Mutating an antibody Fv against a peptidoglycan-binding protein

The starting design is an antibody Fv whose two chains sit across helices and loops of a peptidoglycan-binding domain-containing protein from Streptomycetaceae. Every structure and outcome here is a computed prediction, untested by experiment.

Target sequence, possibly one domain of the protein: VPFPGVPGNGTTGGHAPAPPPDLPPDPPPAAPTTTAAPTTKPAPPPATTPAWKRCTYYSGTALTRFGQKNSRVKEVQCILRARGYNIGPAGVDGDFGADTLTEVKKFQSAHHLTVDGEVGTQTWSELRS

Starting design: VH: DVQLQESGPSLVKPSQTLSLTCSVTGDSITSGIWSWIRKFPGNRLEYMGYVFDSGGTLYNPSLKSRISITRDTSKNQYYLDLNSVTTEDTATYYCANLYRGYWGQGTLVTVSA VL: DIVLTQSPATLSVTPGNSVSLSCRASQSVGARLHWYQQKSHESPRLLIKYASYRASGIPSRFSGSGSGTDFTLSINSVETEDFGMYFCQQDVGSDWTFGGGTKLEIK

Computed backbone of the complex, before any changes:
Amino acid sequence: VPFPGVPGNGTTGGHAPAPPPDLPPDPPPAAPTTTAAPTTKPAPPPATTPAWKRCTYYSGTALTRFGQKNSRVKEVQCILRARGYNIGPAGVDGDFGADTLTEVKKFQSAHHLTVDGEVGTQTWSELRS
Amino acid sequence: DVQLQESGPSLVKPSQTLSLTCSVTGDSITSGIWSWIRKFPGNRLEYMGYVFDSGGTLYNPSLKSRISITRDTSKNQYYLDLNSVTTEDTATYYCANLYRGYWGQGTLVTVSA
Amino acid sequence: DIVLTQSPATLSVTPGNSVSLSCRASQSVGARLHWYQQKSHESPRLLIKYASYRASGIPSRFSGSGSGTDFTLSINSVETEDFGMYFCQQDVGSDWTFGGGTKLEIK
């Protein structure tokens, strides 16, 4: 949410953003592939297809962790949101900040992984299971 | 639109297990995080635990030895079992999806001999 | 665990006046502080999420502010339908807790 030109906001500088819209619906939208003109659409998911499979920002398993800003972070965020985790008001912004770190740790705990807040191979495997 | 409905006994004897069902319509319990919350006399709210999309659970540590939350995805229902109840477990029990803002109507459970 | 302390416990107000309700956390929760309203014989209703964002359908007379440990729910020009209980709630980590509530009642 941008700060410039937002008069009448709260009292504390820098952390009282303009009121954003409400949070997006829990399942993420399935619109990840607009980069190259959409020449094909994914088949509609079957009724049993997990919502996280609509997340197509990144398909690899590279280490993804606090401080990173990239499409891997968007994939982590998208999958967590689709699974019902509270990734914070910024949504799928590709910025691995404190909200993403918190929810990765919750996910790791719930899935009996090492709770280190870093998305390595084991956490990627569980995110995609 | 989404509805959550608690069902189960309104009276349970001490030392027994309190068992409740949450029936969900309009959304699938295989998506999102689904929880049990209770409200004691005197208006104190307590988050009891929840079940994740994976079927995994997290419980309030104060209840960890006595609580079980399970689900049946074919019925779109999830369940609370609270073992070894005492009169201090008398409360209104809610099922809820806090992140999406869904709450059941609540069911009063009295624990009394 | 993170204790949320709400004050005052009871707040009596004449409709038309404005009020502020306080929630203080025992350690920082960042902006992960949410406000609920519960009227008699109703389930809680989400009012404010992330300290300052009104939930869908919530009238503009409700607003929230704060971060870290000190949070405020403000009701501008209280209406008769606003009387009831107000709870703050945090969801940092695995320590999900509610405050003890503030009862808003007619003066």

The prefixes H: and L: mark the binder's heavy and light chains, and residues without a prefix belong to the target. Numbering is sequential along each chain.

On the heavy side, H:I33 rests against G84 and Y85, H:F52 against Y85 and A110, and H:Y99 against N86. H:D53 forms a salt bridge with R83, and H:S54 hydrogen-bonds to H111. On the light side, L:R32 pairs with D99 and E103, while L:Y50 and L:D91 hydrogen-bond to N86. L:W96 leans on K106, L:K49 on L23, and L:Y53 on P19 and P89. Each trial is made from the best design so far and compared with it.

1. Q: Can L:R32N be regarded as beneficial for engaging the target? A: No, it is predicted to be highly detrimental. In CDR-L1, L:R32 lies near the like-charged K106, but it forms salt bridges with D99 and E103 and hydrogen-bonds to the N86 backbone. Short, neutral asparagine cannot supply those salt bridges, which probably explains the loss. The variant has no reliable pose to inspect.

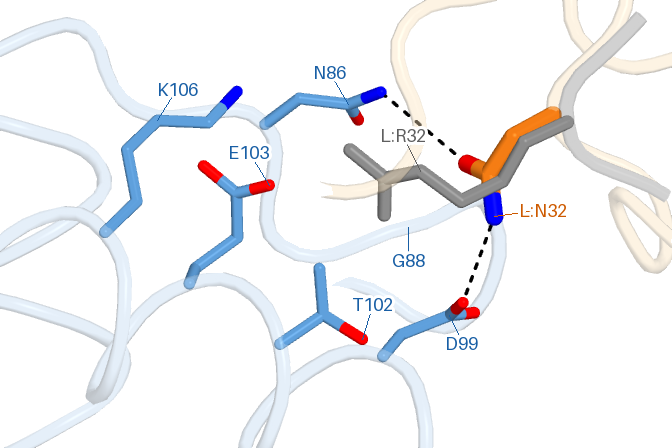
L:R32N near N86, D99, E103 and K106, with the old side chain gray, the new one orange and target residues blue. Each close-up shows one of several predicted models, with close polar atoms joined by dashes; the text goes by what most predictions agree on, which may be fewer bonds.

2. Q: With L:R32H+L:G93L, would the binder hold the target more firmly? A: No, less firmly, by prediction. Histidine is shorter than arginine and mostly uncharged, so it seems a poor partner for D99 and E103. Leucine adds bulk in CDR-L3, where glycine only grazes K106. The pose is uncertain, and the two effects cannot be separated.

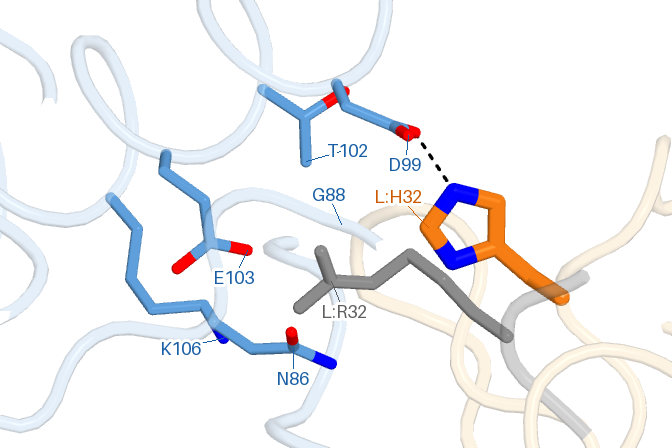
L:R32H beside N86, D99, E103 and K106.

3. Q: What is the binding outcome of H:Y99K? A: A predicted reduction. The tyrosine in CDR-H3 lies against N86, and lysine trades its flat ring for a flexible, charged chain. That may suit this neutral loop residue poorly, but without a dependable pose the cause stays open.

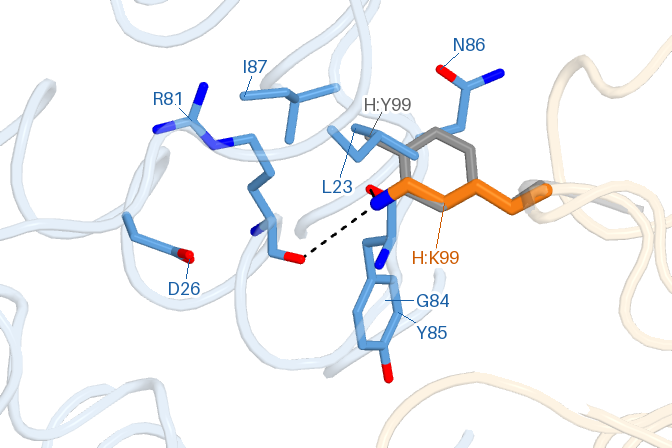
H:Y99K near G84, Y85 and N86.

4. Q: Would swapping the best design so far for the H:F52I+H:D53E variant improve our hit? A: No, it is a lateral change in predicted binding. In CDR-H2, glutamate keeps the salt bridge to R83, while isoleucine touches H111 instead of Y85 and A110. The pose shifts and H:S54 loses its hydrogen bond to H111, but H:Y99 gains contact with Y85 and a hydrogen bond to E103. The gains and losses may cancel.

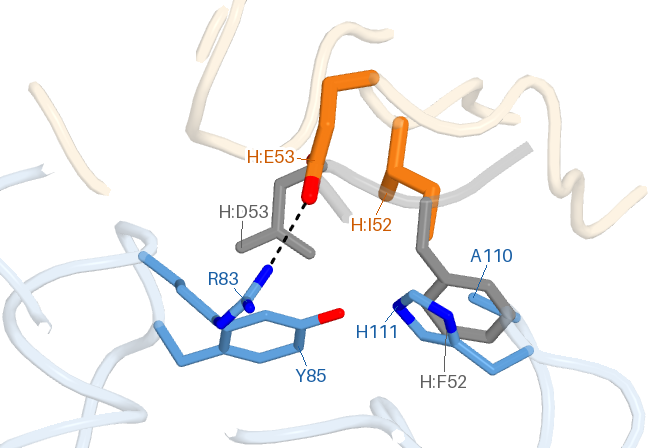
H:F52I+H:D53E with R83, Y85, A110 and H111.

5. Q: Can L:S56H be counted as beneficial? A: No, it is predicted to be inconsequential. Neither serine nor histidine makes lasting contact with the target from this CDR-L2 position, which fits the flat result even though the pose moves. The starting design stays in place.

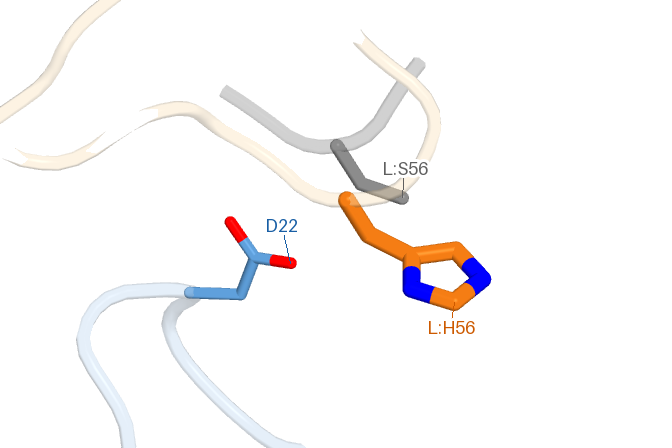
L:S56H with target residue D22.

6. Q: Would H:L98Y+H:Y99N give the binder a firmer grip? A: Yes, it is predicted to hold more firmly. H:L98 has no stable contact, and the tyrosine replacing it just brushes N86. Next door in CDR-H3, H:N99 gives up the old ring's contact with N86 to nestle against G84 and hydrogen-bond to its backbone. A small amide plausibly suits the accessible backbone of a glycine, but the pose shifts and neither mutation is tested alone. Both are carried forward.

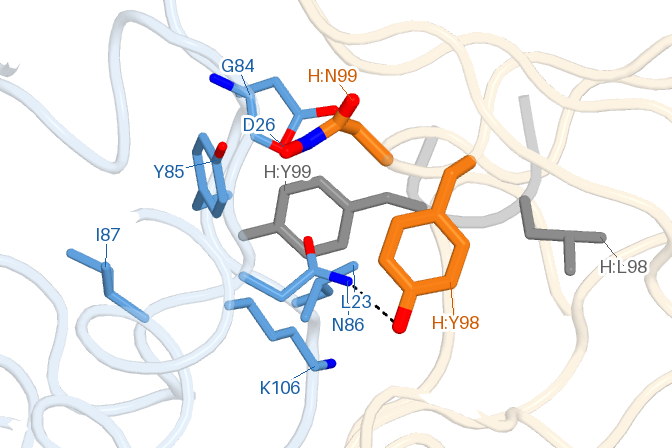
H:L98Y+H:Y99N near G84, Y85, N86 and K106.

7. Q: What does L:W96L do to binding? A: It brings a large predicted improvement. In CDR-L3, tryptophan presses against K106, whereas leucine hardly reaches it. The new bonds appear in the heavy chain: H:Y98 now hydrogen-bonds to E103 and K106, and H:N99 to the Y85 backbone, although L:Y53 loses contact with P21. Removing the bulky ring may give CDR-H3 room to settle against the target. L:W96L joins the best design so far.

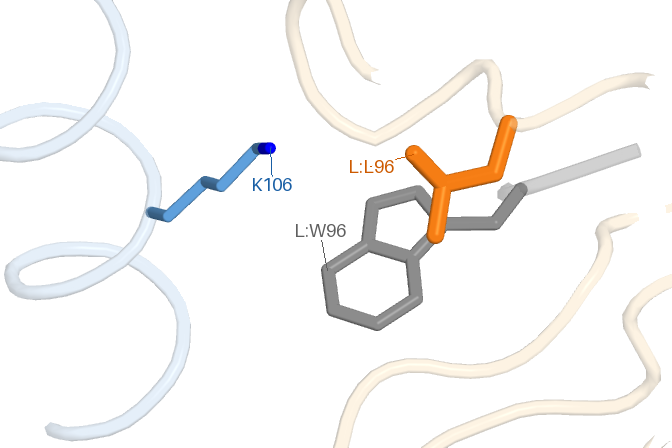
L:W96L beside K106.

8. Q: Would moving to the H:L58E variant improve our hit? A: No, it is a predicted setback. Leucine in CDR-H2 only skims S109, and glutamate makes a hydrogen bond to it. However, the pose shifts, and H:Y98 loses its contact with N86 and its hydrogen bond to E103. A new bond at the edge seems not to repay those central losses.

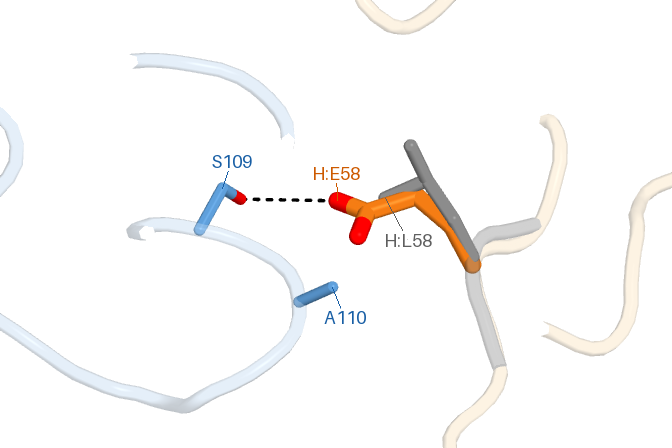
H:L58E near S109 and A110, with the old binder laid onto the new pose.

9. Q: Is H:D53T beneficial for engaging the target? A: No, it is predicted to be detrimental. Threonine still touches R83, but offers a neutral hydrogen bond in place of aspartate's salt bridge. In the shifted pose, H:N99 loses its bond to the Y85 backbone, and L:K49 and L:Y50 leave L23. New contacts from H:N99 to G84 and L:K49 to N86 evidently fall short. Since glutamate is tolerated in trial 4, the negative charge probably matters.

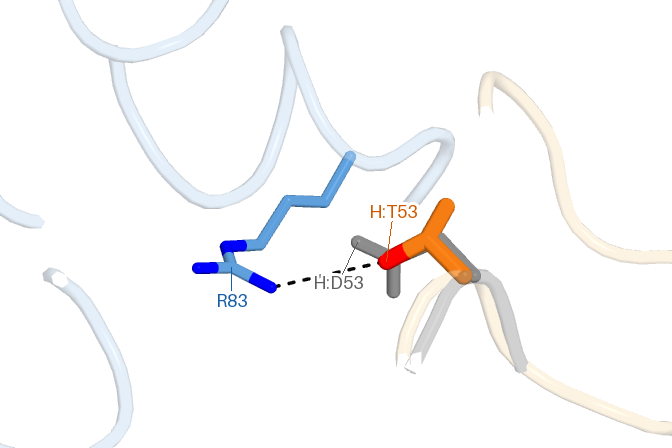
H:D53T beside R83, with the old binder laid onto the new pose.

10. Q: Would H:L58V+L:R54H make the binder hold on more firmly? A: No, the modelled hold is less firm. Valine, like leucine, scarcely touches S109. In CDR-L2, L:R54 has a salt bridge with D22 and backbone hydrogen bonds with P21 and L23. Histidine keeps the backbone bonds and rests on P20, but loses D22. L:Y53 regains P21, while the bonds from H:Y98 to E103 and H:N99 to Y85 disappear. Either mutation could be responsible.

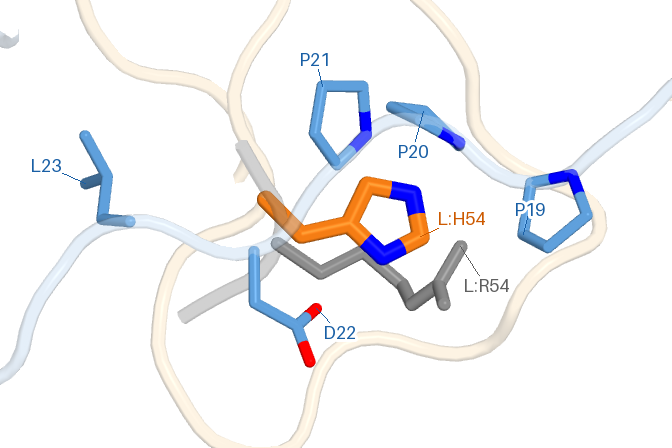
L:R54H alongside P20, P21, D22 and L23.

11. Q: What is the binding outcome of L:R54V? A: No meaningful shift is predicted. Valine keeps none of the arginine's steady contacts, the pose moves, and L:Y53 comes off L23. The contacts do not explain why this costs so little. The result does suggest that the D22 salt bridge is dispensable and that its loss alone does not account for trial 10. The arginine stays.

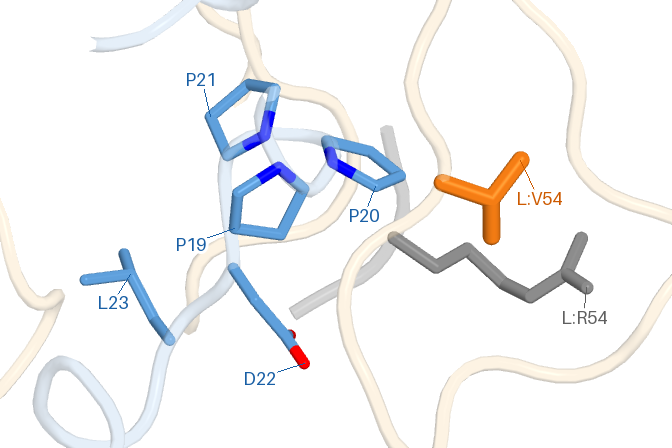
L:R54V alongside P20, P21, D22 and L23.

12. Q: Would adopting the H:Y98N variant improve our hit? A: No, the prediction is a setback. Tyrosine lies against N86 and hydrogen-bonds to E103 and K106, while asparagine, apparently too short, makes no steady contact. Neighboring H:N99 also loses Y85 and N86, and L:Y53 loses L23. This single mutation supports a real role for the tyrosine in the current design.

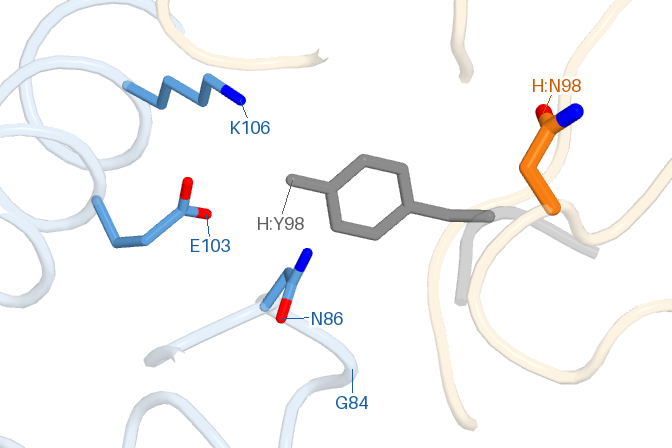
H:Y98N near G84, N86, E103 and K106.

13. Q: Can H:L58W be regarded as beneficial? A: No, it is detrimental to predicted binding. Despite its size, tryptophan finds no lasting contact where leucine brushes S109. L:Y53 picks up P21, but H:Y98 loses N86 and its bond to E103, and H:N99 loses its bond to Y85. As with glutamate here, the cost seems to fall on CDR-H3, by a route the contacts do not reveal.

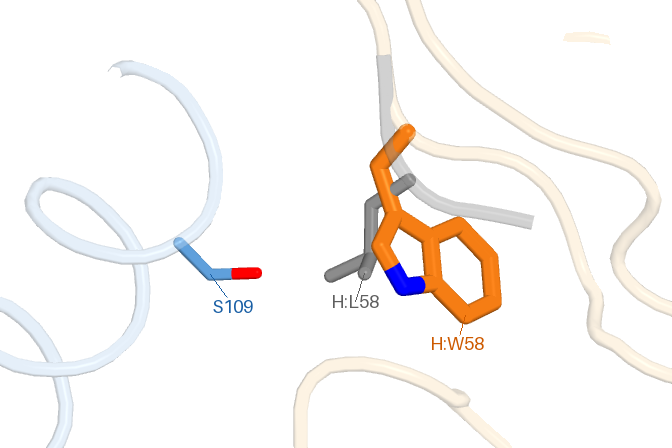
H:L58W near S109.

14. Q: With H:F52R, would the binder hold the target more firmly? A: No, it is expected to hold far less firmly. Phenylalanine covers a largely nonpolar patch formed by Y85 and A110. Arginine would bring a positive charge there, with R83 and K106 nearby, whereas the isoleucine tolerated in trial 4 stays hydrophobic. This explanation is only an inference, since the variant yields no trustworthy pose.

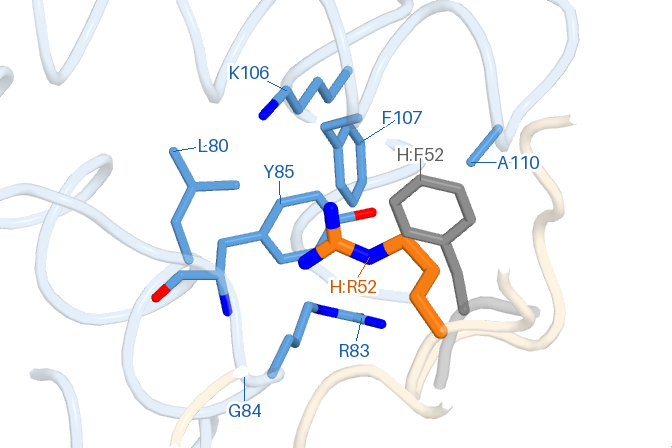
H:F52R near R83, Y85, K106 and A110, with the variant laid onto the earlier design's pose.

15. Q: How does binding fare with L:Y53F+L:L96F? A: A large reduction is predicted. Locally, little changes: L:F53 in CDR-L2 keeps the tyrosine's contacts with L23 and P89, and L:F96 grazes K106 as leucine does. But the pose shifts, H:Y98 loses its bond to E103, and H:N99 loses Y85 and N86. An aromatic ring at L:96 may undo the benefit seen in trial 7, though the missing hydroxyl at L:53 could also contribute.

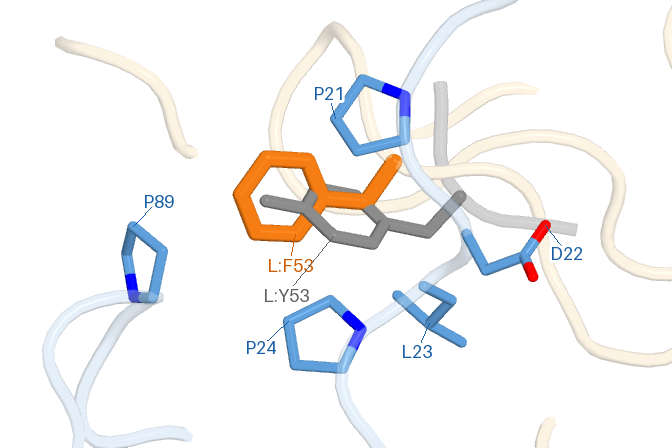
L:Y53F with P21, L23, P24 and P89.

16. Q: Would switching to the H:G56N variant improve our hit? A: Yes, it is a predicted improvement. Glycine in CDR-H2 barely reaches A110, whereas asparagine sits against it and hydrogen-bonds to its backbone. H:L58 now contacts A110 too, although H:N99 loses its bond to the G84 backbone. A short polar side chain appears well suited to the backbone at this helix end. H:G56N is carried forward.

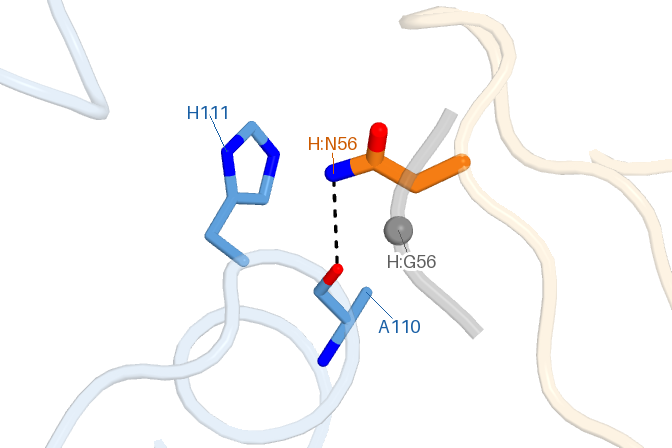
H:G56N beside A110 and H111.

17. Q: With H:N56 in place, can H:L58E be regarded as beneficial? A: No, it is predicted to be detrimental. Leucine now rests on S109 and A110, and glutamate exchanges that packing for a hydrogen bond to S109. The pose shifts and H:N99 regains its G84 bond, but H:Y98 no longer lies against E103, L:Y53 leaves L23, and L:R54 loses a bond to the P20 backbone. Again, one added hydrogen bond seems too little to offset the disturbance.

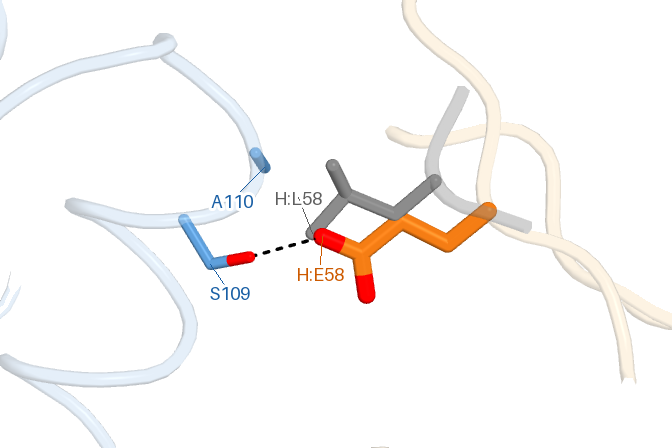
H:L58E beside S109 and A110.

The best design overall comes from trial 16 and carries H:G56N+H:L98Y+H:Y99N+L:W96L. It is predicted to bind far better than the starting design, with a confidently modelled interface.

Final design: VH: DVQLQESGPSLVKPSQTLSLTCSVTGDSITSGIWSWIRKFPGNRLEYMGYVFDSGNTLYNPSLKSRISITRDTSKNQYYLDLNSVTTEDTATYYCANYNRGYWGQGTLVTVSA VL: DIVLTQSPATLSVTPGNSVSLSCRASQSVGARLHWYQQKSHESPRLLIKYASYRASGIPSRFSGSGSGTDFTLSINSVETEDFGMYFCQQDVGSDLTFGGGTKLEIK

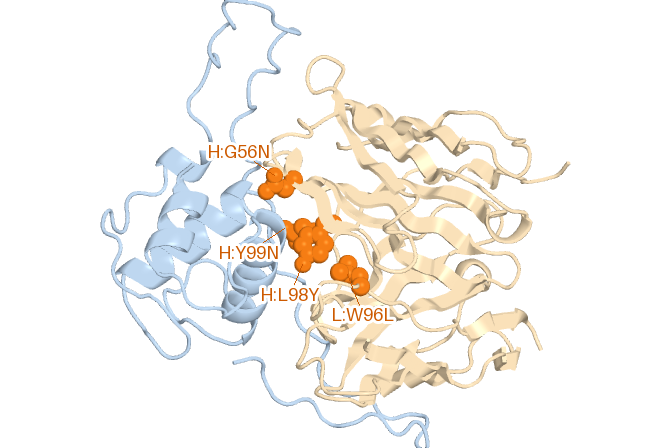
The whole final complex, with the target pale blue, the binder pale orange and side chains that differ from the start as orange spheres.

What does this target want from a binder? The predictions favor an interface centered on the G84–N86 loop and the helix bearing E103 and K106. That means a long, positive arginine at L:32 for D99 and E103, a tyrosine at H:98 to reach E103 and K106, and a small amide at H:99 for the loop backbone. At L:96 they favor leucine over an aromatic ring. L:Y50 and L:D91 hydrogen-bond to N86 and H:I33 covers G84 and Y85, though no trial tests these three.

In CDR-H2, the predictions favor a hydrophobic side chain at H:52, an acid at H:53 facing R83, asparagine at H:56 for the A110 backbone, and leucine at H:58. The light-chain edge looks more forgiving, tolerating valine at L:54 and histidine at L:56.

The changes to avoid, by these predictions, are removing the charge at L:32 or H:53, adding a positive one at H:52 or H:99, shortening H:Y98, and placing glutamate or tryptophan at H:58. Several losing variants also weaken the contacts of H:Y98 and H:N99, so a new contact is best judged together with what happens at the center of the interface.